The target was a DUF1854 domain-containing protein from Paenibacillus.

Target sequence: MPNPYESGGFPEGGDPFDILLLEADKCRFQRTEGGLLLLSCDGRDHEEVLVFRTFPFSEPDRYISIRTKEGEEIGIIADLRQLDDASRQELEKELHLRYLLPRVEAIRSIRQKTSGWQWDIVTQFGPERLQLPNLHEHVFRQGEDRLLLVDTGERRLEVASIRKLDPASFKQLRKIF

Starting minibinder sequence: MREELIRELRMSLVDRKIYLKALHEFIKKYEEGSVSKEYFIRIMEEIGEQFKYNNIEIAELISELIEEIER

Computed backbone of the complex, before any changes:
């Protein structure tokens, strides 16, 4: 039976730039006792799969990329809500682990230092200090009202709403926008 | 090490392919009138940011791989 990545994939006669959609109602995601995420889809079994959000900010629950443990594309689940409840719950757990995103609730200070930028912030998990070597690779504006912060350890944090920040936090943020 | 760098590079290449397909798909949706102007702008902004990140990641991984090979 063909490997979807290598040739003769499931979409036949289609545009090679078309999204490779999986039929969600034929897919079952399960978790082993060892914690691996299994996929059974349309008669094919995958012993371990990786899951990714294609649009973590715009559509976190749609266009979920499913890949082999080697990173090869298996296909896209168009919408998590199309899966049975058990499969959806296992996918949501895995996505939560991959995209655990502390929310910045307050910004106590943003200071420029010799080695970059120091941010003293408060998240739902408590106060934290971030060291960001530069802003252009570590602070991303998402639309008009959200920020994504990426620290040097590739941990991601978000300002869910700039407008809802307290005035002191907003004042700190104005230093860089 | 080297094997991990190659795996990371392959993952970044899959990301790029997926975002190329997404770009193609949402342009089609916009031309067909299947999505609103506001929704299209939001998706295109995110795709654009993902390409910027992807370019940087691929370049850095390539540099690291070259350094590892030349050692």
């Amino acid at each position: 039976m063909p490997n979807p990545y290598e040739s003769g994939g499931f979409p036949e006669g289609g545009d090679p730039f078309d999204i490779l959609l999986l039929e969600a109602d034929k897919c079952r995601f399960q978790r082993t006792e060892g914690g691996l995420l299994l996929l059974s889809c349309d008669g094919r079994d995958h012993e371990e799969v990786l899951v990714f959000r294609t649009f973590p900010f715009s559509e976190p629950d749609r266009y979920i990329s499913i890949r082999t443990k080697e990173g090869e594309e298996i296909g896209i689940i168009a919408d998590l809500r199309q899966l049975d409840d058990a499969s959806r719950q296992e996918l949501e757990k895995e996505l939560h682990l991959r995209y655990l995103l502390p929310r910045v609730e307050a910004i106590r200070s943003i200071r420029q230092k010799t080695s970059g930028w120091q941010w003293d912030i408060v998240t739902q998990f408590g106060p934290e200090r971030l060291q960001l070597p530069n802003l252009h690779e570590h602070v991303f504006r998402q639309g008009e009202d959200r920020l994504l912060l990426v620290d040097t350890g590739e941990r991601r944090l978000e300002v869910a709403s700039i407008r809802k920040l307290d005035p002191a936090s907003f004042k700190q943020l104005r230093k860089i926008f | 090490m080297r094997e991990e760098l190659i795996r990371e590079l392959r993952m970044s290449l899959v990301d790029r392919k997926i975002y190329l397909k997404a770009l193609h798909e949402f342009i089609k949706k916009y031309e067909e009138g299947s999505v609103s102007k506001e929704y299209f702008i939001r998706i295109m902004e995110e795709i654009g940011e993902q390409f910027k990140y992807n370019n940087i990641e691929i370049a850095e991984l390539i540099s690291e791989l070259i350094e590892e090979i030349e050692r």

All structures and effects on binding described here were computed rather than measured, and reflect how a structure prediction model judged each interface.

## Candidate 1

The starting binder served as the template, the best design so far, and received threonine in place of Val14, serine in place of Arg42 and lysine in place of Ile43. Scoring placed this candidate about level with the template, which was retained. Lys43 still packed against target Phe55 and added a hydrogen bond to Ser58 and a salt bridge to Glu59. Binder Glu46, however, lost its backbone hydrogen bonds to that target loop, perhaps offsetting the gain.

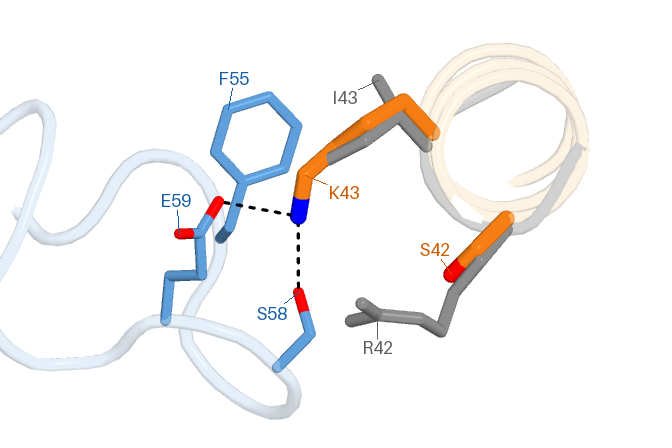
Lysine in place of Ile43 and serine in place of Arg42 near target Phe55, Ser58 and Glu59, with old side chains gray, new ones orange and target residues blue. Each close-up shows one of several predicted models, with close polar atoms joined by dashes; the text goes by what most predictions agree on, which may be fewer bonds.

## Candidate 2

For tyrosine in place of Met11, methionine in place of Lys21 and asparagine in place of Arg42, the model expected binding to fall sharply. It could not place the binder reliably. Lys21 had formed a salt bridge with target Glu73, which uncharged methionine could not reproduce, though the other substitutions may also have mattered.

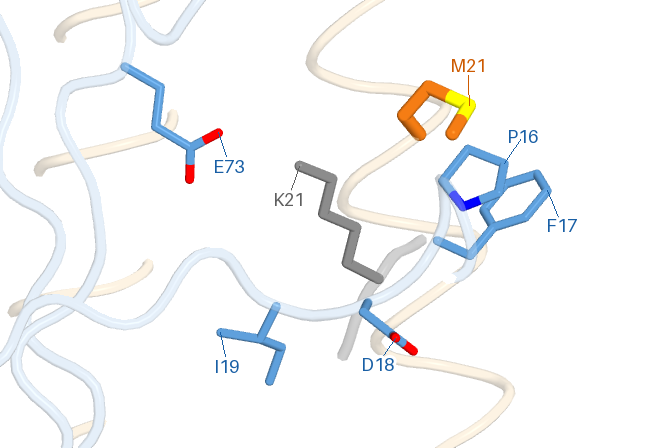
Methionine in place of Lys21, overlaid near target Phe17, Asp18, Ile19 and Glu73.

## Candidate 3

The variant with lysine in place of Glu46, isoleucine in place of Gln50 and leucine in place of Ile56 performed far worse than the template in prediction. No dependable complex emerged. Glu46 had hydrogen-bonded to target Phe57 and Ser58, and lysine, a donor rather than an acceptor, was probably a poor replacement.

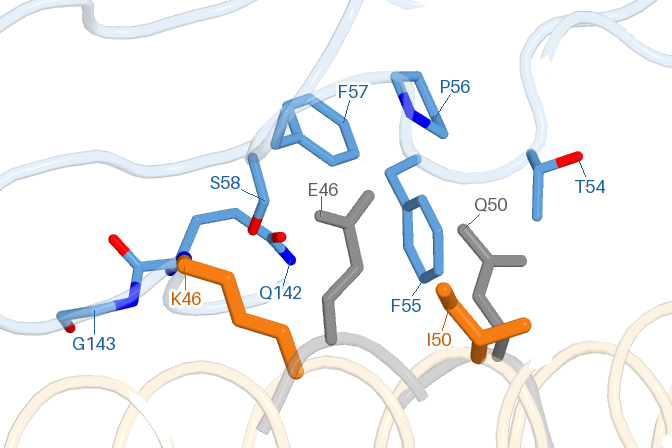
Lysine in place of Glu46 and isoleucine in place of Gln50, overlaid near target Phe55 through Ser58.

## Candidate 4

With proline in place of Tyr39, valine in place of Arg42 and leucine in place of Glu46, the binder was predicted to hold the target far less firmly. Its position became uncertain. The new side chains could not supply the hydrogen bonds from Tyr39 to target Glu59 or from Glu46 to target Ser58, and proline may also have disturbed the second helix.

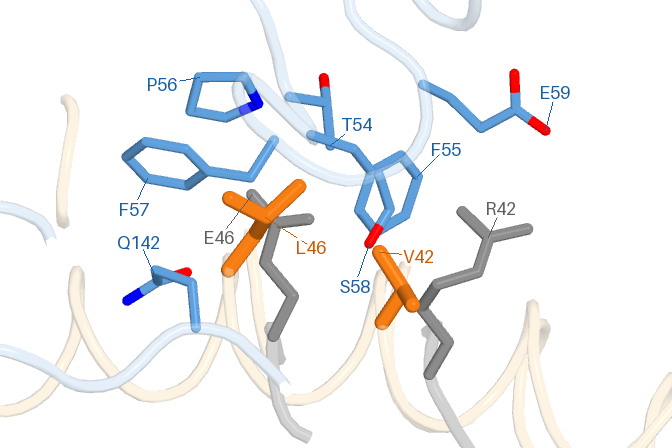
Leucine in place of Glu46 and valine in place of Arg42, overlaid near target Phe55, Ser58 and Glu59.

## Candidate 5

Introduced together, alanine in place of Glu25, tyrosine in place of Phe26 and methionine in place of Glu45 compromised the predicted affinity. Phe26 had rested against target Phe55 and Tyr63, whereas tyrosine only grazed them, suggesting that its hydroxyl fitted poorly. The binder also shifted, losing salt bridges to target Glu73 and Asp18.

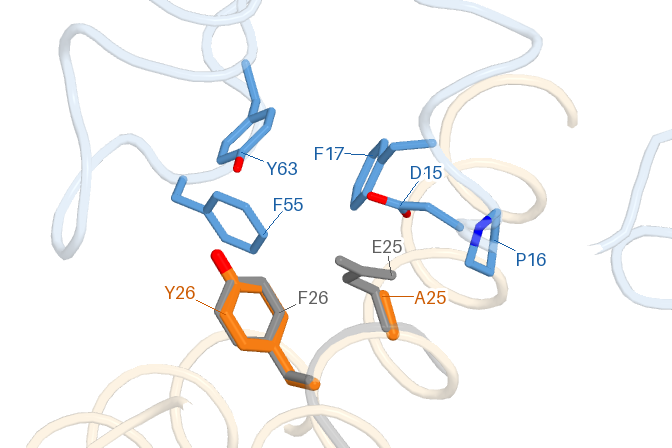
Alanine in place of Glu25 and tyrosine in place of Phe26, near target Pro16, Phe55 and Tyr63.

## Candidate 6

Glycine in place of binder Asp15, lysine in place of Glu46 and glutamate in place of Ile56 were predicted to reduce affinity greatly. The model found no convincing arrangement. Glycine removed the carboxylate that had paired with target Arg67, plausibly compounding the charge reversal at binder position 46.

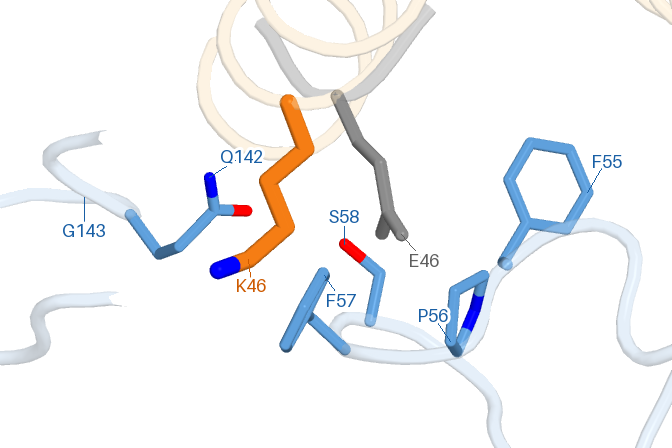
Lysine in place of Glu46, overlaid near target Phe55, Phe57 and Ser58.

## Candidate 7

Scoring of tryptophan in place of Arg7, isoleucine in place of Tyr19 and phenylalanine in place of Glu45 put the candidate far below the template. Its binding geometry was unresolved. Arg7 and Tyr19 had hydrogen-bonded to the target backbone at Lys69 and Thr54, respectively, so the loss of either bond may have contributed.

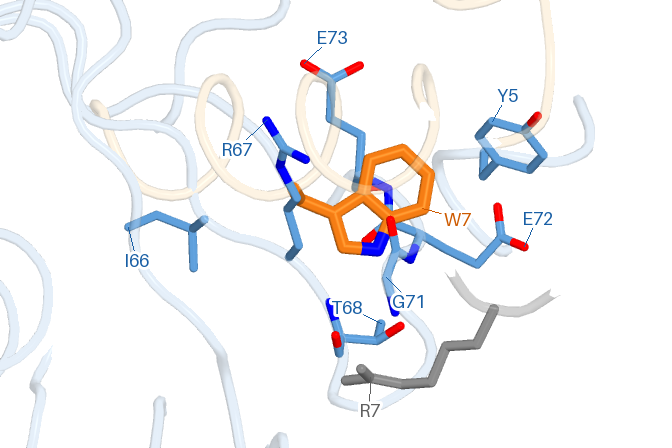
Tryptophan in place of Arg7, overlaid near target Arg67, Thr68 and Gly71.

## Candidate 8

For serine in place of Lys21, tryptophan in place of Phe26 and histidine in place of Arg42, binding was expected to drop steeply. No trustworthy placement was found. Serine lacked the charge and reach that had linked Lys21 to target Glu73, while tryptophan may have been too bulky beside target Phe55 and Tyr63.

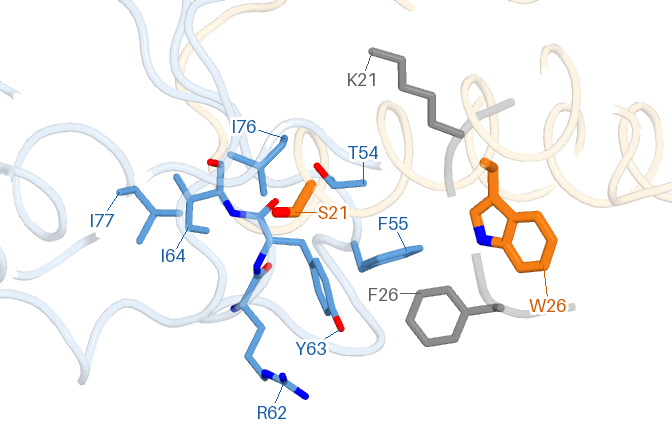
Serine in place of Lys21 and tryptophan in place of Phe26, overlaid with target Phe55, Tyr63 and Ile76.

## Candidate 9

The variant carrying proline in place of Lys17, valine in place of Phe26 and lysine in place of Arg42 fared much worse than the template in the model. Its orientation was uncertain. Lys17 had made little target contact, so disruption of the first helix by proline, or lost aromatic packing at position 26, seemed the likelier cause.

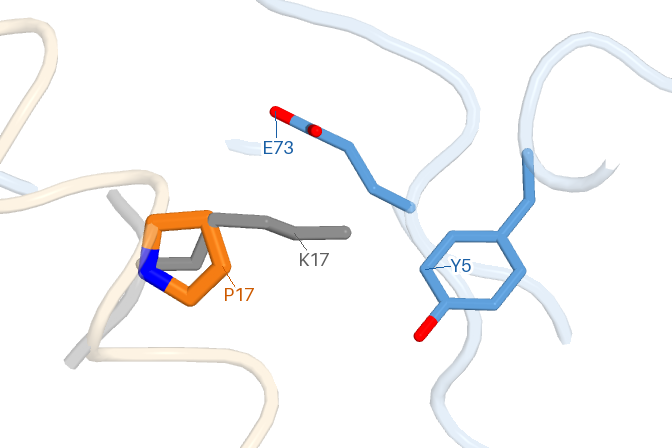
Proline in place of Lys17, overlaid near target Tyr5 and Glu73.

## Candidate 10

With methionine in place of Lys21, tyrosine in place of Lys28 and valine in place of Lys29, the binder's predicted grip was far weaker. The model settled on no reliable complex. Lys21 and Lys28 had paired with target Glu73 and Asp18, and neutral side chains probably suited these acidic partners less well.

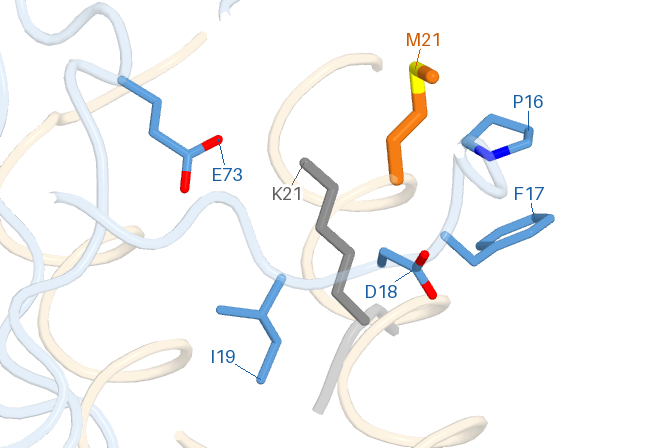
Methionine in place of Lys21, overlaid beside target Pro16 through Ile19 and Glu73.

## Candidate 11

Introducing valine in place of Ile18, arginine in place of His24 and tyrosine in place of Glu25 lowered the computed affinity. Arg24 formed salt bridges with target Asp15 and Asp18, and Tyr25 lay against target Ile19 and Tyr63. Meanwhile, binder Lys28 lost its salt bridge and Arg7 its hydrogen bond. This mixture of gains and losses did not clearly explain the decline.

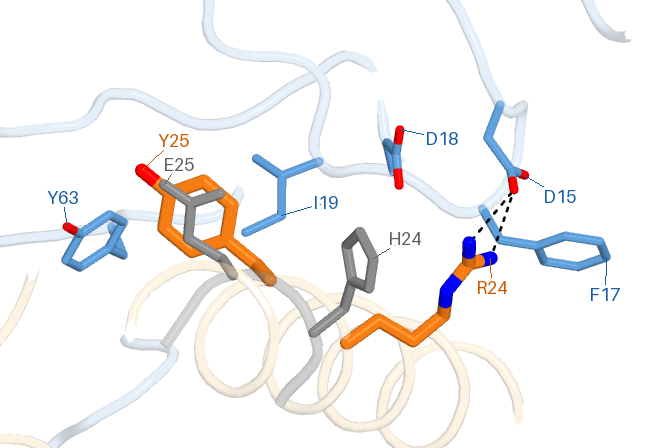
Arginine in place of His24 and tyrosine in place of Glu25, near target Asp15, Asp18, Ile19 and Tyr63.

## Candidate 12

Leucine in place of Met11, arginine in place of His24 and lysine in place of Arg42 were predicted to weaken binding severely. Arg24 behaved as before, and Lys42 gained a salt bridge to target Glu59. Met11 had packed against target Phe52 and Gly71, but the shorter, branched leucine only brushed Glu70 and Gly71. That lost packing may have outweighed the added charge pairs.

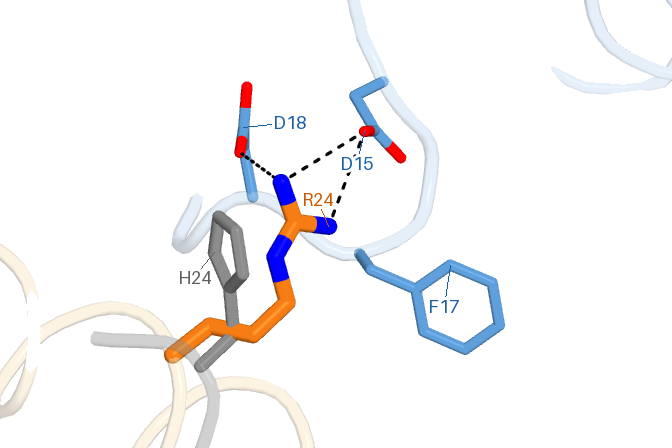
Arginine in place of His24, near target Asp15, Phe17 and Asp18.

## Candidate 13

Scoring placed tyrosine in place of binder Asp15, isoleucine in place of Lys17 and asparagine in place of Tyr19 far beneath the template. The binder could not be positioned with confidence. Tyr15 lacked the charge to pair with target Arg67, and Asn19 was probably too short to reach target Thr54.

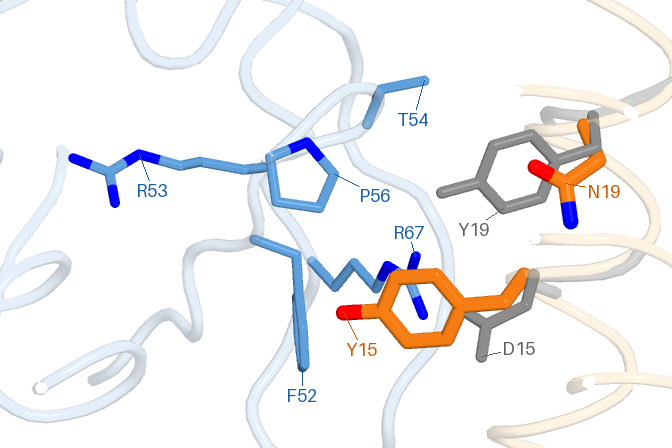
Tyrosine in place of binder Asp15 and asparagine in place of Tyr19, overlaid near target Phe52, Thr54 and Arg67.

## Candidate 14

For valine in place of binder Asp15, tryptophan in place of Arg42 and histidine in place of Glu46, the model anticipated a large fall in binding. Again it gave no reliable placement. As in candidate 6, the carboxylates facing target Arg67 and Ser58 were removed together, so their contributions could not be separated.

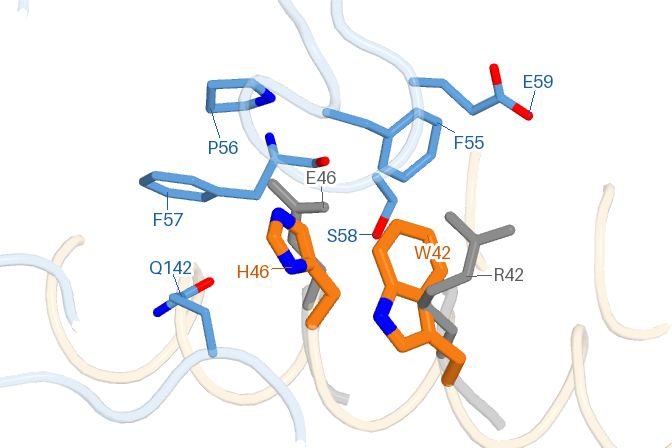
Histidine in place of Glu46 and tryptophan in place of Arg42, overlaid near target Phe55 through Glu59.

## Candidate 15

The variant with histidine in place of Val14, leucine in place of Ile18 and arginine in place of Gln50 performed far worse than the template computationally. Its docking was uncertain. Val14 had packed against target Arg67, where histidine may have fitted poorly, but the other two positions had made only marginal contact and the cause remained unclear.

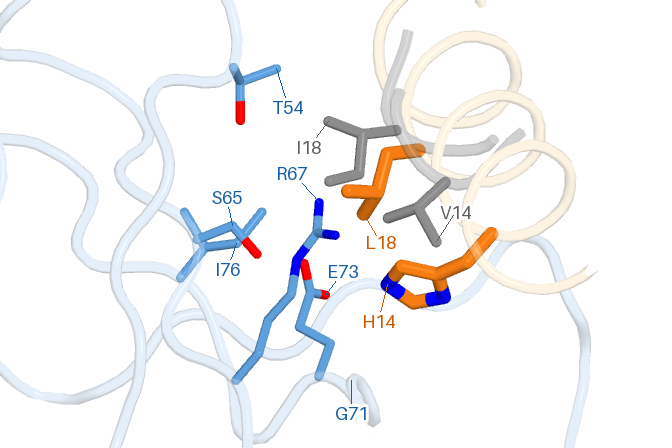
Leucine in place of Ile18 and histidine in place of Val14, near target Thr54, Arg67 and Glu73.

## Candidate 16

With phenylalanine in place of Ala22, lysine in place of Arg42 and valine in place of Ile56, the binder was predicted to hold the target more firmly. Alanine had scarcely reached target Phe55, whereas the phenyl ring nestled among target Ile19, Thr54, Phe55, Tyr63 and Ile76. Lys42 and Val56 lay against target Ser58 and Arg108, respectively, and the salt bridge from binder Lys28 was lost.

Filling the largely hydrophobic space at position 22 was the likeliest source of the gain, although no candidate isolated it. All three substitutions passed into the new template.

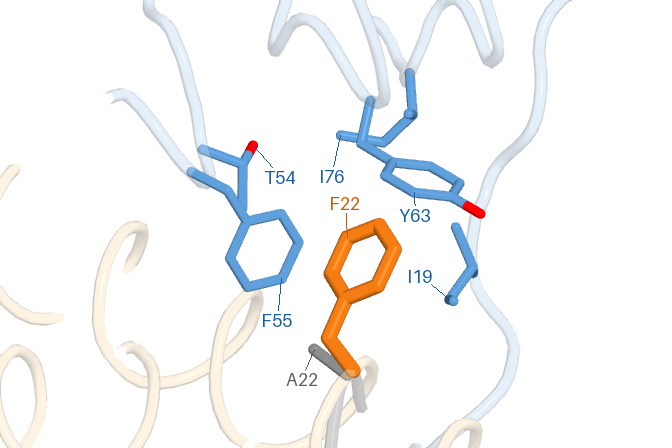
Phenylalanine in place of Ala22, among target Ile19, Thr54, Phe55, Tyr63 and Ile76.

## Candidate 17

Introduced into that template, isoleucine in place of Glu49, isoleucine in place of Tyr53 and serine in place of Glu60 improved the predicted affinity. Previously, Glu49 had only skimmed target Pro127, Tyr53 had engaged target Glu105, Val122 and Pro127, and Glu60 had paired with target Arg108 while lying near the like-charged Asp166.

The binder now shifted, bringing both isoleucines onto target Phe140 and Ile53 onto target Val150 as well, while Ser60 made little contact. Binder Lys52 also reached Phe140, and Lys42 paired with target Glu59. Covering the nonpolar strand surface plausibly repaid the lost polar contacts, and all three substitutions were kept.

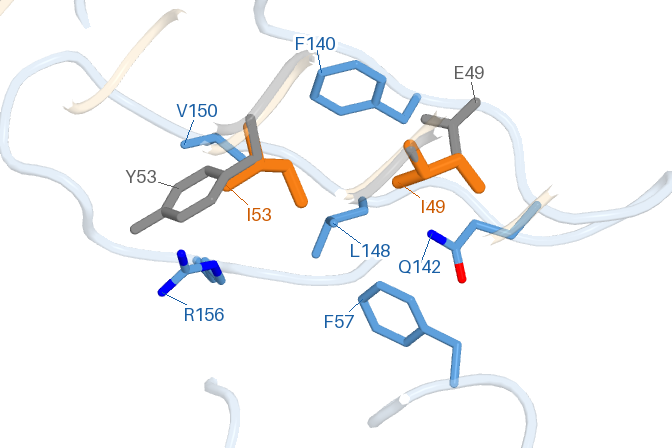
Isoleucine in place of both Tyr53 and Glu49, near target Phe140, Leu148 and Val150.

## The resulting design

Candidate 17 was the best design overall, with predicted binding far better than that of the starting binder. It carried Phe22, Lys42, Ile49, Ile53, Val56 and Ser60.

Final sequence: MREELIRELRMSLVDRKIYLKFLHEFIKKYEEGSVSKEYFIKIMEEIGIQFKINNVEIASLISELIEEIER

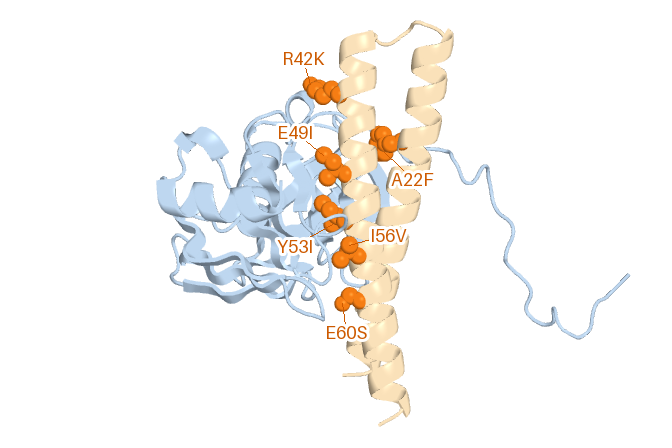
The final complex, with the target pale blue, the binder pale orange and side chains that differ from the start as orange spheres.

On the binder's first helix, the predictions favored phenylalanine at position 22 to fill the space beside target Phe55 and Tyr63, with Phe26 alongside and Met11 reaching target Phe52. They also favored keeping acidic Asp15 opposite target Arg67, basic Lys21 opposite target Glu73, and Tyr19 bonded to the backbone of target Thr54. On the second helix, they favored Glu46 as a hydrogen-bond acceptor for the target loop at Phe57 and Ser58, and aliphatic side chains at positions 49 and 53 over target Phe140 and Val150. Position 42 appeared more permissive, and the Lys28 salt bridge dispensable.

The predictions disfavored replacing binder Asp15, Tyr19, Lys21, Phe26 or Glu46, placing proline in the helices, and trading close packing for extra salt bridges. Because substitutions always came in groups, each of these preferences remained an inference.